A methionine on a helix near the N terminus was the landmark of this site, lying against the binder's framework while the loops reached over the neighboring strands. The target was a DUF493 domain-containing protein from Phycisphaerae, and the binder was a nanobody.

Target sequence: MNNEMSSARPNFEYPCAWGYSLIAGQESHIHLAIRQTFGQHPVQIGELRKSSGGRWCAVNVDTTVTDESQRKSFLETLRKCVGIRYVL

Starting nanobody: QVQLAESGGGLVQAGGSLRLSCAASGRPSEGLDMGWFRQAPGKERDFVAGIRASGRITYYADSVKGRFTITRDNYKNTLYLQMDSLKPEDTAVYYCKGIYFDEDRGRVVDVWGQGTLVTVSS

The two are predicted to dock like this:
Amino acid sequence: MNNEMSSARPNFEYPCAWGYSLIAGQESHIHLAIRQTFGQHPVQIGELRKSSGGRWCAVNVDTTVTDESQRKSFLETLRKCVGIRYVL
Amino acid sequence: QVQLAESGGGLVQAGGSLRLSCAASGRPSEGLDMGWFRQAPGKERDFVAGIRASGRITYYADSVKGRFTITRDNYKNTLYLQMDSLKPEDTAVYYCKGIYFDEDRGRVVDVWGQGTLVTVSS
């Protein structure tokens, strides 16, 4: 699922603040995906939240992106990580 | 389930201002990606402005930059679109949209409001 609000592509001015919401069934998969995707790239990781039924974990990851290619590359990499159900 | 309800549309003279509201219910609006779209007669629904939950980024279609401002009031659970310097080409039905993860369904869903008509006369 596309995490952009519209198929139209607004021009963001880079570098800019950006964020990703990760949803997974296990906390360990979230931590792994962050490490694999960002490496040494600075991120701020929010509090992990669990769904009321306990089936889902979610976290917000905030960062700065230098250009559209990096923004999209982070998104695509996160989406391919083991156990990541959605990236918003 | 999230429900969205727009209000604030009406008839306004060119150069005037109008503020649209979109009340969210069912979960806090701050947890949704939200935005405004508009559909003029005979045209497709076009993006106007958006606000992301993550990173709290606001962004705009080029045609409205500098004239429209999107904001969110987390206390009132409401999204706003302040529209200034209105032009006849801004005439459209304006829709509020939200995107969120539906925990019960295990998937991301889109929700739309019913729309509110804005007419800008010359």
């Amino acid at each position: 699922m596309n995490n952009e609000m519209s198929s139209a592509r607004p021009n963001f001015e880079y570098p800019c603040a950006w964020g990703y919401s990760l949803i997974a069934g296990q906390e360990s998969h979230i931590h792994l995906a962050i490490r694999q995707t960002f490496g040494q790239h600075p991120v701020q990781i929010g509090e992990l939240r669990k769904s009321s039924g306990g089936r889902w974990c979610a976290v917000n990851v905030d960062t700065t992106v230098t250009d559209e290619s990096q923004r999209k590359s982070f998104l695509e990499t996160l989406r391919k990580c083991v156990g990541i159900r959605y990236v918003l | 389930q999230v429900q969205l309800a727009e209000s604030g549309g009406g008839l306004v003279q060119a150069g005037g201002s109008l503020r649209l509201s979109c009340a969210a219910s069912g979960r806090p609006s701050e947890g949704l990606d939200m935005g405004w779209f508009r559909q003029a007669p005979g045209k497709e629904r076009d993006f106007v402005a958006g606000i992301r939950a993550s990173g709290r980024i606001t962004y705009y279609a080029d045609s409205v930059k500098g004239r429209f401002t999107i904001t969110r009031d987390n206390y009132k659970n409401t999204l706003y679109l302040q529209m200034d310097s209105l032009k006849p080409e801004d005439t459209a039905v304006y829709y509020c949209k939200g995107i969120y993860f539906d925990e019960d369904r295990g998937r991301v869903v889109d929700v739309w409001g019913q729309g509110t008509l804005v007419t800008v006369s010359s």

All structures and binding effects here are model predictions, so please don't take them for experimental results. Numbering runs sequentially along each chain and follows no antibody scheme.

That methionine was target Met5. At the start, the binder's CDR2 lay along the target strand around Trp18, and CDR3 covered target Ile23, Trp56, Tyr86 and Leu88. Each step made swaps in the best binder so far, the incumbent.

## Step 1: G55R and I57V

In CDR2, Gly55 hydrogen-bonded through its backbone to target Asp62, and Ile57 rested on target Phe12, Ala17 and Trp18. With both swaps, predicted binding dropped. The model found no reliable pose, so contacts offered no explanation, though arginine may have crowded the turn. The starting design stayed.

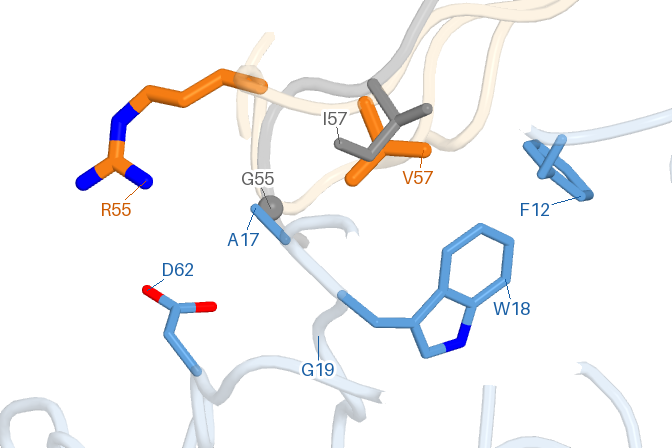
I57V and G55R near target Phe12, Trp18 and Asp62, with old side chains gray, new ones orange and target residues blue. Dashes in these pictures mark polar contacts in a single prediction; the text counts only contacts that most of the models share.

## Step 2: S54N

Ser54 in CDR2 sat against target Gly19 and Tyr20 and hydrogen-bonded to Ser21. From what the model said, S54N likely diminished binding. Asparagine only grazed target Asn60 and Asp62, suggesting that the longer amide could not sit where the small hydroxyl had.

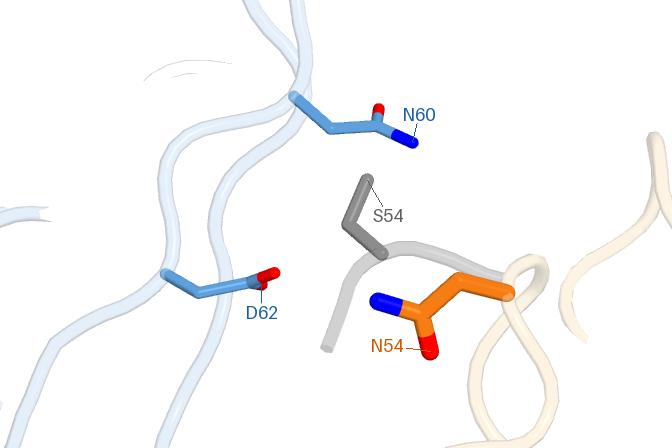
S54N beside target Asn60 and Asp62, with the old binder laid onto the new pose.

## Step 3: M34W, R52W and Y59L

Met34 in CDR1 brushed target Met5. In CDR2, Arg52 lay on target Trp18 and hydrogen-bonded to the backbone of Gly19 and Leu88, while binder Tyr59 covered target Pro10 and Phe12. The trio was predicted to be unfavorable for binding.

Trp52 touched target Asn2, Trp18 and Gly19 without those hydrogen bonds, Leu59 kept only target Phe12, and Trp34 still just brushed target Met5. Losing arginine's polar anchors was a plausible cause, though it wasn't isolated.

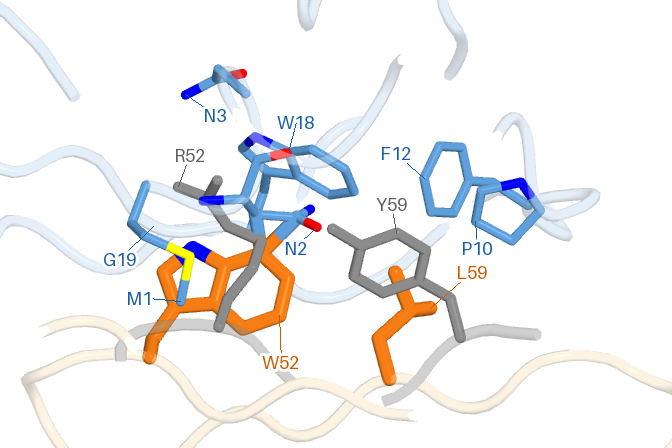
R52W and Y59L with target Asn2, Pro10, Phe12, Trp18 and Gly19.

## Step 4: G55K and K97N

Gly55 held its backbone bond to target Asp62, and Lys97 in CDR3 leaned on target Met5. The binder with both swaps was a far weaker predicted hit than the incumbent. No dependable pose emerged. A long side chain at 55 was again a suspect, but shortening residue 97 could also have hurt.

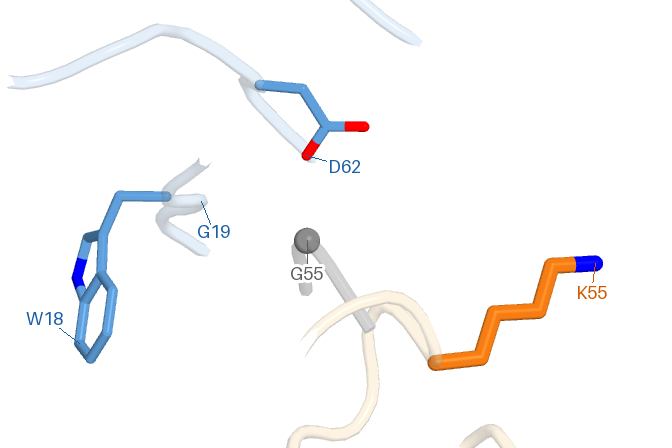
G55K near target Trp18, Gly19 and Asp62, with the variant laid onto the earlier design's pose.

## Step 5: G55Y, F101I and R107K

Along with Gly55, the partner of target Asp62, this step changed CDR3. Phe101 nestled among target Ile23, Trp56 and Tyr86, and Arg107 lay on that same tyrosine. The model's verdict was a severely impaired binder, which it could not place with confidence. Extra bulk in the CDR2 turn and a lost ring in CDR3 were both possible causes.

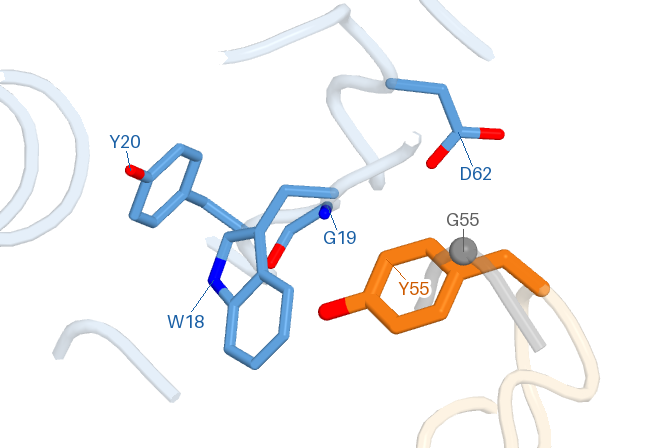
G55Y near target Trp18, Tyr20 and Asp62, with the variant laid onto the earlier design's pose.

## Step 6: S54P and G55P

Ser54 and Gly55 made hydrogen bonds to target Ser21 and Asp62, respectively. With two prolines there, binding fell sharply, per the model, and the pose was uncertain. Proline restricts the backbone and lacks an amide hydrogen, so the pair probably suited this hydrogen-bonding turn poorly.

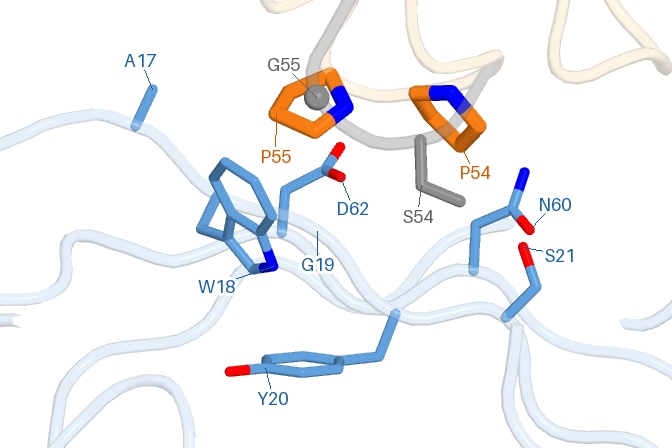
S54P and G55P beside target Gly19, Tyr20, Ser21 and Asp62.

## Step 7: G35F

Gly35 in CDR1 hardly reached target Met5. The model indicated that G35F likely enhanced binding, and the variant became the incumbent.

The new ring lay against target Glu4, Met5 and Ala8, apparently filling space beside the helix. The pose also shifted: binder Glu30 gained a salt bridge to target Arg49 and binder Leu32 reached target Leu88, while framework Phe37 left target Met5. Some of the benefit may have come from that repositioning.

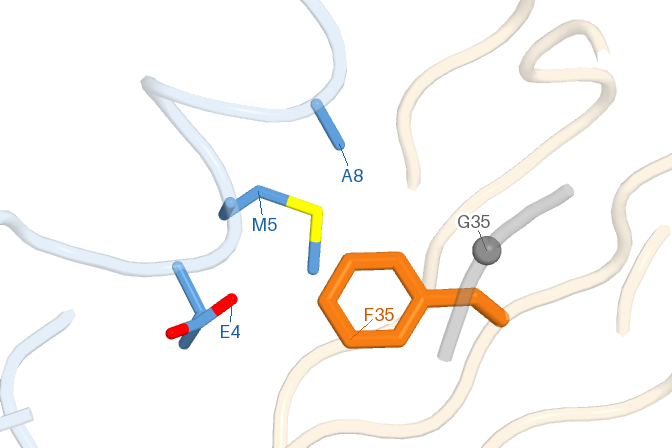
G35F with target Glu4, Met5 and Ala8.

## Step 8: R107E

Arg107 in CDR3 rested on target Tyr86. Reversing its charge was predicted to be neutral for binding, so the incumbent stayed. Glu107 only skimmed target Arg85 and Tyr86, with no salt bridge, which suggested a peripheral position.

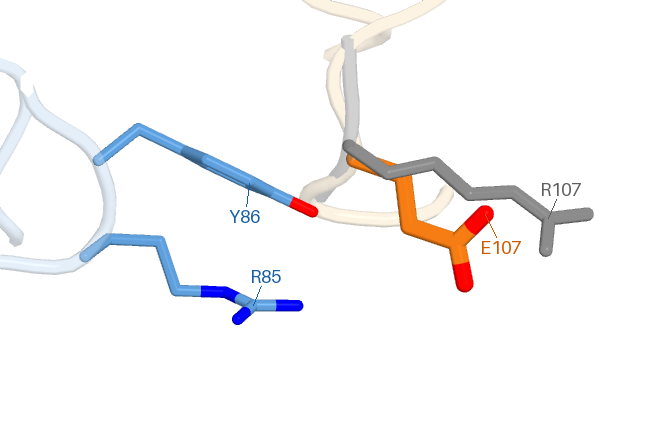
R107E beside target Arg85 and Tyr86.

## Step 9: R105H

Arg105, also in CDR3, made only glancing contact with target Arg85. The binder with R105H was a comparable hit in the prediction and was not kept. Histidine was similarly detached, so this side chain probably contributed little, although some contacts changed elsewhere.

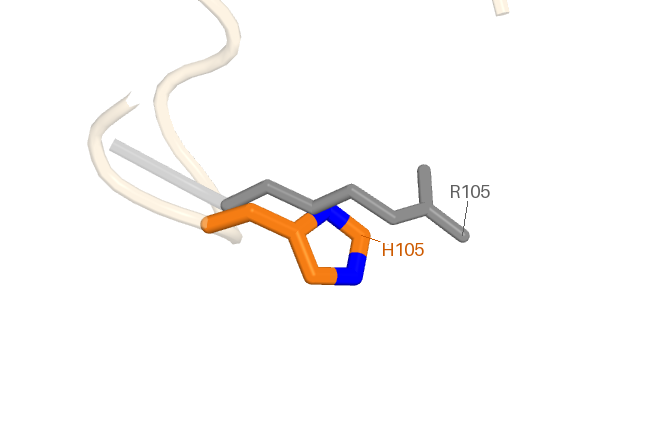
R105H, with no target residue close enough to be drawn.

## Step 10: Y59L

Tyr59 now touched target Met5, Phe12 and Trp18 and hydrogen-bonded to the Ala17 backbone. The computed verdict on Y59L was an equivalent binder, and tyrosine stayed. Leucine lost the hydrogen bond but covered target Met5, Arg9, Phe12 and Trp18. Hydrophobic coverage seemed to matter more here than the hydroxyl.

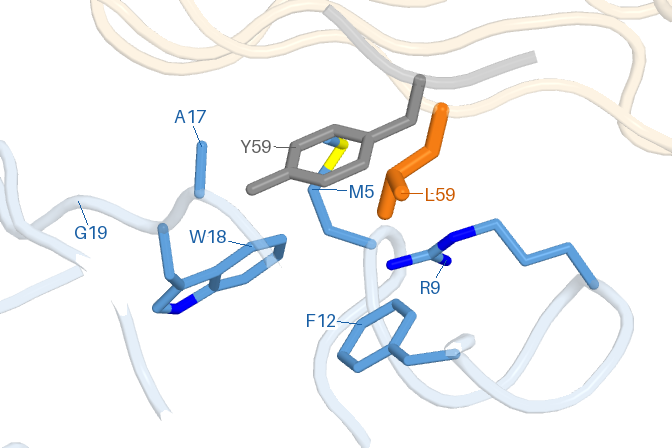
Y59L among target Met5, Arg9, Phe12, Ala17 and Trp18.

## Step 11: A53N and F101I

Ala53 in CDR2 lightly touched target Ser21 and Asn60, while Phe101 sat among target Ile23, Trp56, Arg85 and Tyr86. With these swaps, modelled binding dropped steeply, leaving no trustworthy pose to inspect. F101I had now appeared in two large losses, but never alone, and asparagine might also have crowded the target strands.

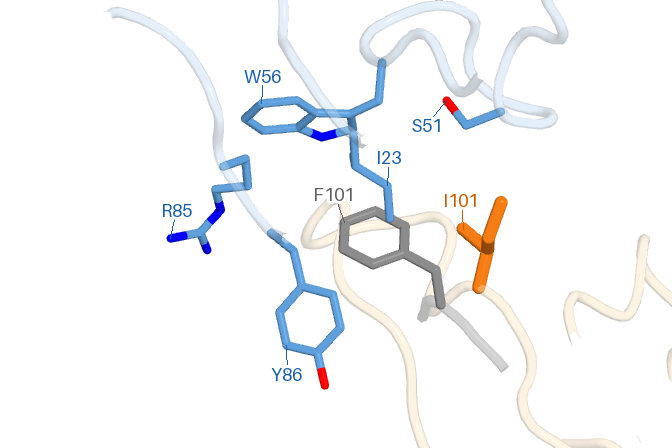
F101I with target Ile23, Trp56, Arg85 and Tyr86.

## Step 12: M34Q and A53G

Both old residues were at the margin of contact, Met34 by target Met5 and Ala53 by target Ser21 and Asn60. According to the model, the pair likely enhanced binding, and both were carried forward.

The pose shifted, and the Gly53 backbone hydrogen-bonded to target Asn60. Gln34 had no stable target contact, and binder Phe35 came off the helix. Removing alanine's methyl may have let CDR2 settle closer, although an indirect effect of Gln34 could not be excluded.

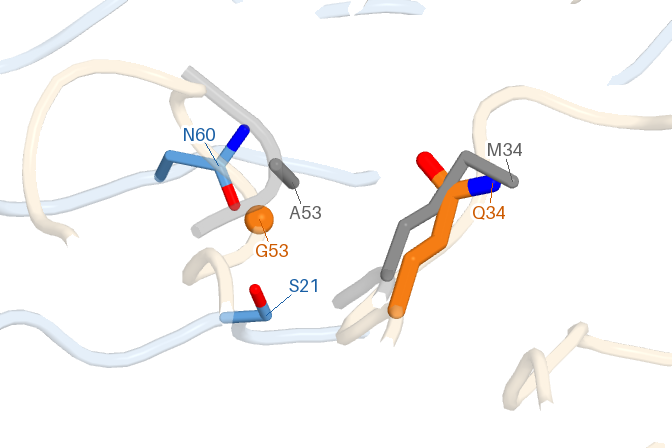
A53G and M34Q, with target Ser21 and Asn60.

## Step 13: E30Y, I99V and R107E

Glu30 in CDR1 formed a salt bridge with target Arg49. In CDR3, Ile99 pressed on target Leu88 and Arg107 grazed target Arg85. The combination was neutral for predicted binding and was set aside.

Tyr30 traded the salt bridge for packing against target Arg49 and Ala58. Val99 scarcely reached target Leu88, and Glu107 stayed peripheral. Gains and losses may have cancelled.

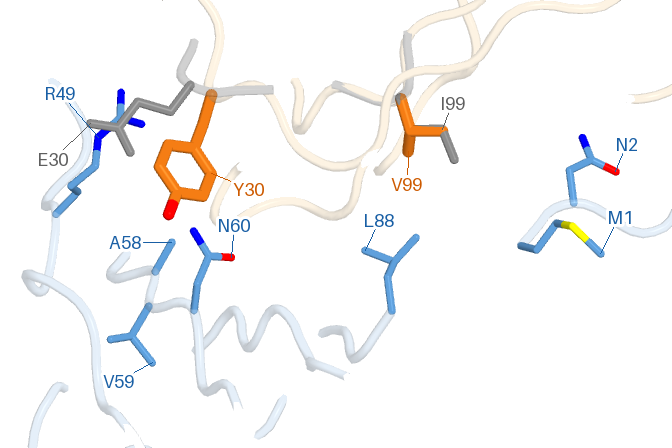
E30Y and I99V with target Arg49, Ala58, Asn60 and Leu88.

## Step 14: F35G and S54N

Phe35 by now had no persistent target contact, whereas Ser54 lay against target Asn60 and hydrogen-bonded to Asp62. The binder with both swaps was a weaker predicted hit than the incumbent.

Asn54 kept the bond to target Asp62, but binder Gly53 lost its bond to target Asn60. Gly35 just brushed target Met5. Since S54N alone had lost in step 2, a disturbed CDR2 turn was the likelier explanation.

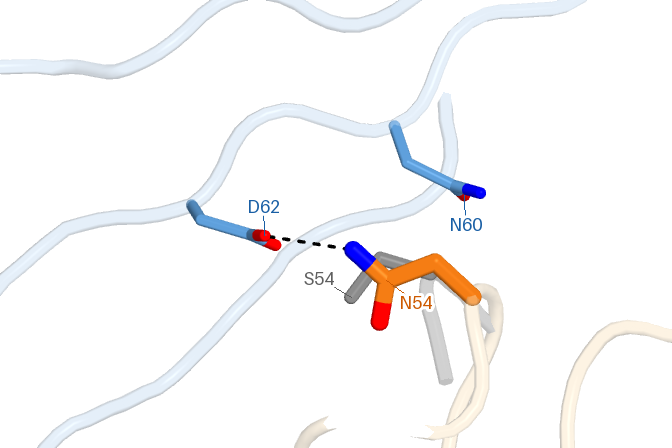
S54N with target Asn60 and Asp62.

## Step 15: L32H, S54L and F101V

Leu32 in CDR1 covered target Ile23, Tyr86 and Leu88. Ser54 met target Asn60 and Asp62, and Phe101 touched target Ile23, Trp56 and Arg85. The predicted verdict was a badly impaired binder. With no credible pose, blame could not be divided, but the swaps plausibly weakened hydrophobic packing while removing a hydrogen-bonding hydroxyl.

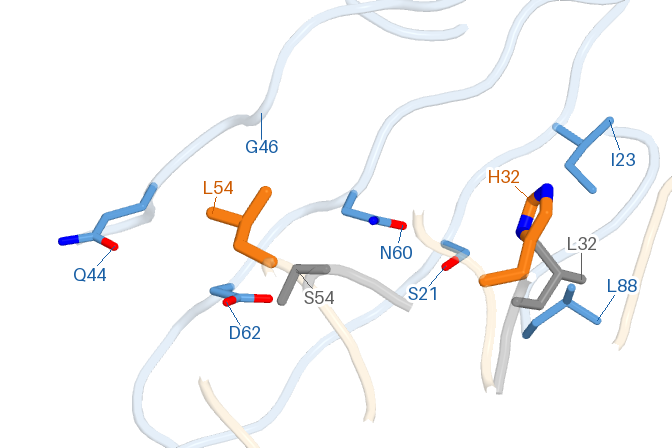
S54L and L32H with target Ser21, Ile23, Asn60, Asp62 and Leu88.

## Step 16: E30Y, F35G and I99V

Glu30 still paired with target Arg49, Phe35 had no steady partner, and Ile99 rested on target Leu88. With these swaps, binding rose, per the model, and all three entered the incumbent.

In a shifted pose, Tyr30 lay on target Ile23, Arg49 and Ala58 and hydrogen-bonded to Asn60. Val99 kept hold of target Leu88, and Gly35 grazed target Met5. E30Y and I99V had brought no gain alongside R107E in step 13, so removing the ring at 35, useful in an earlier pose, may have let the tyrosine seat properly.

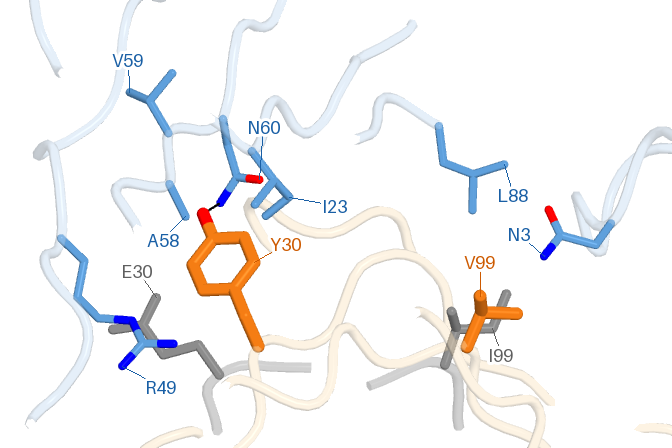
E30Y and I99V with target Ile23, Arg49, Ala58, Asn60 and Leu88.

## Step 17: G35R

The restored Gly35 sat just within reach of target Met5. From what the model said, G35R likely had no effect on binding, and glycine stayed. Arginine made no lasting target contact, even with target Glu4 in the neighborhood, so its charge apparently went unused.

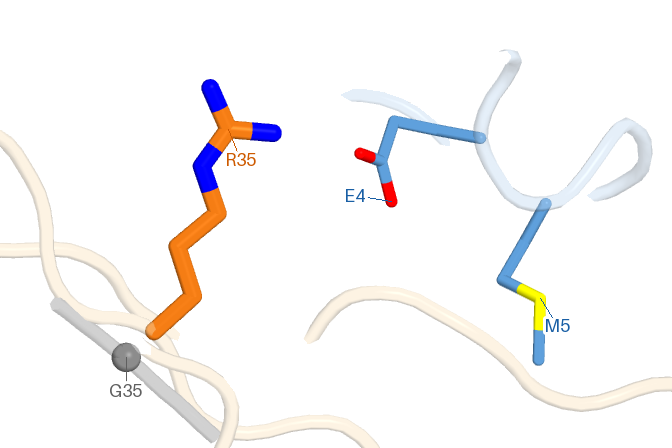
G35R near target Glu4 and Met5.

## Step 18: Y30W and K97Y

Tyr30 engaged target Ile23, Arg49, Ala58 and Asn60, while Lys97 leaned on target Met5. The pair was predicted to be favorable for binding and gave a new incumbent.

Trp30 gave up the hydrogen bond but spread across target Ile23, Arg49, Lys50, Ser51, Trp56, Cys57 and Ala58. Tyr97 lay against target Glu4 and Met5 and hydrogen-bonded to the Glu4 backbone. Binder Phe37 and Trp112 also reached that glutamate. Broader aromatic packing probably helped, though neither swap was tested alone.

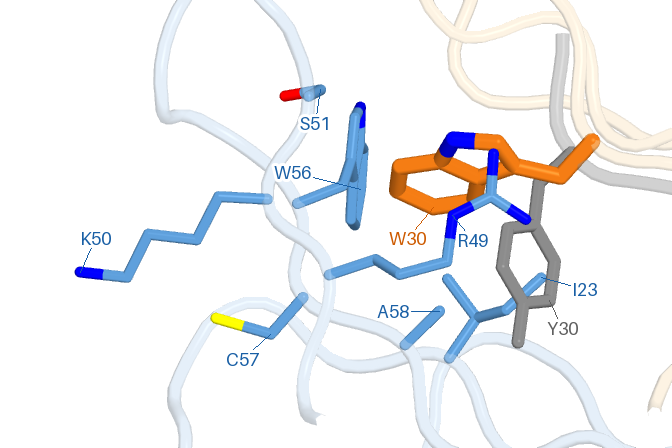
Y30W among target Ile23, Arg49, Ser51, Trp56 and Ala58.

## Step 19: Y59K

Tyr59 covered target Met5, Pro10, Phe12 and Trp18. The model's verdict on Y59K was an impaired binder, so tyrosine stayed. Lysine retained only target Phe12. Given that leucine alone had been tolerated, a flexible, charged side chain probably covered this greasy patch too poorly.

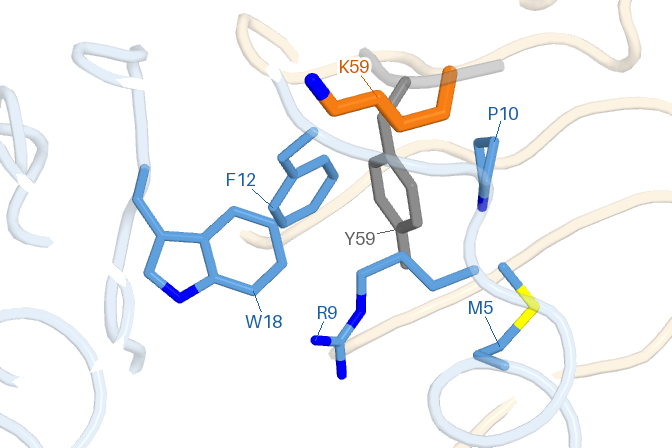
Y59K with target Met5, Pro10, Phe12 and Trp18.

## The resulting design

The best design came from step 18, and its predicted binding was far better than the start's. It carried E30W, M34Q, A53G, K97Y and I99V, with position 35 back at glycine.

Final nanobody: QVQLAESGGGLVQAGGSLRLSCAASGRPSWGLDQGWFRQAPGKERDFVAGIRGSGRITYYADSVKGRFTITRDNYKNTLYLQMDSLKPEDTAVYYCYGVYFDEDRGRVVDVWGQGTLVTVSS

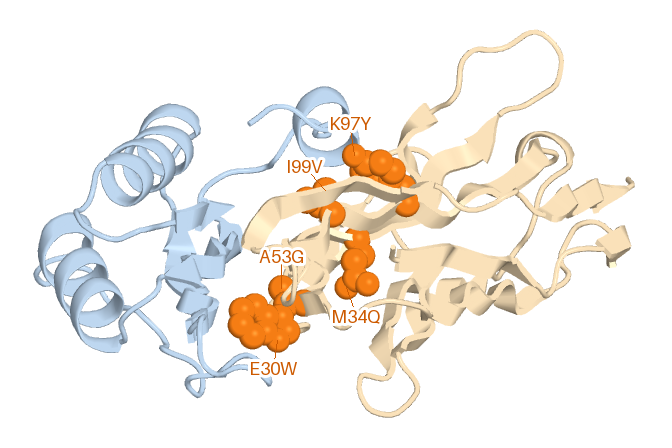
The whole final complex, with the target pale blue, the binder pale orange and side chains that differ from the start as orange spheres.

## What this target wanted

The predictions favored hydrophobic packing on either side of a compact, polar CDR2 turn. On one side, that meant a large aromatic at binder position 30 against target Arg49 and Trp56, with binder Leu32, Val99 and Phe101 covering target Ile23, Tyr86 and Leu88. On the other, binder Tyr97, Phe37 and Phe47 met the helix around target Met5, and position 59 did best with tyrosine or leucine over target Phe12 and Trp18.

Between them, the favored binder kept Arg52 bonded to the target backbone, and small residues (Gly53, Ser54 and Gly55) beside target Asn60 and Asp62. Binder positions 105 and 107 tolerated the single swaps tried, and the value of bulk at 35 seemed to depend on the pose.

The predictions argued most directly against asparagine at 54 and lysine at 59. Every variant that replaced binder Arg52, Gly55 or Phe101 also lost, always with other swaps present, so leaving those three alone was the safer choice.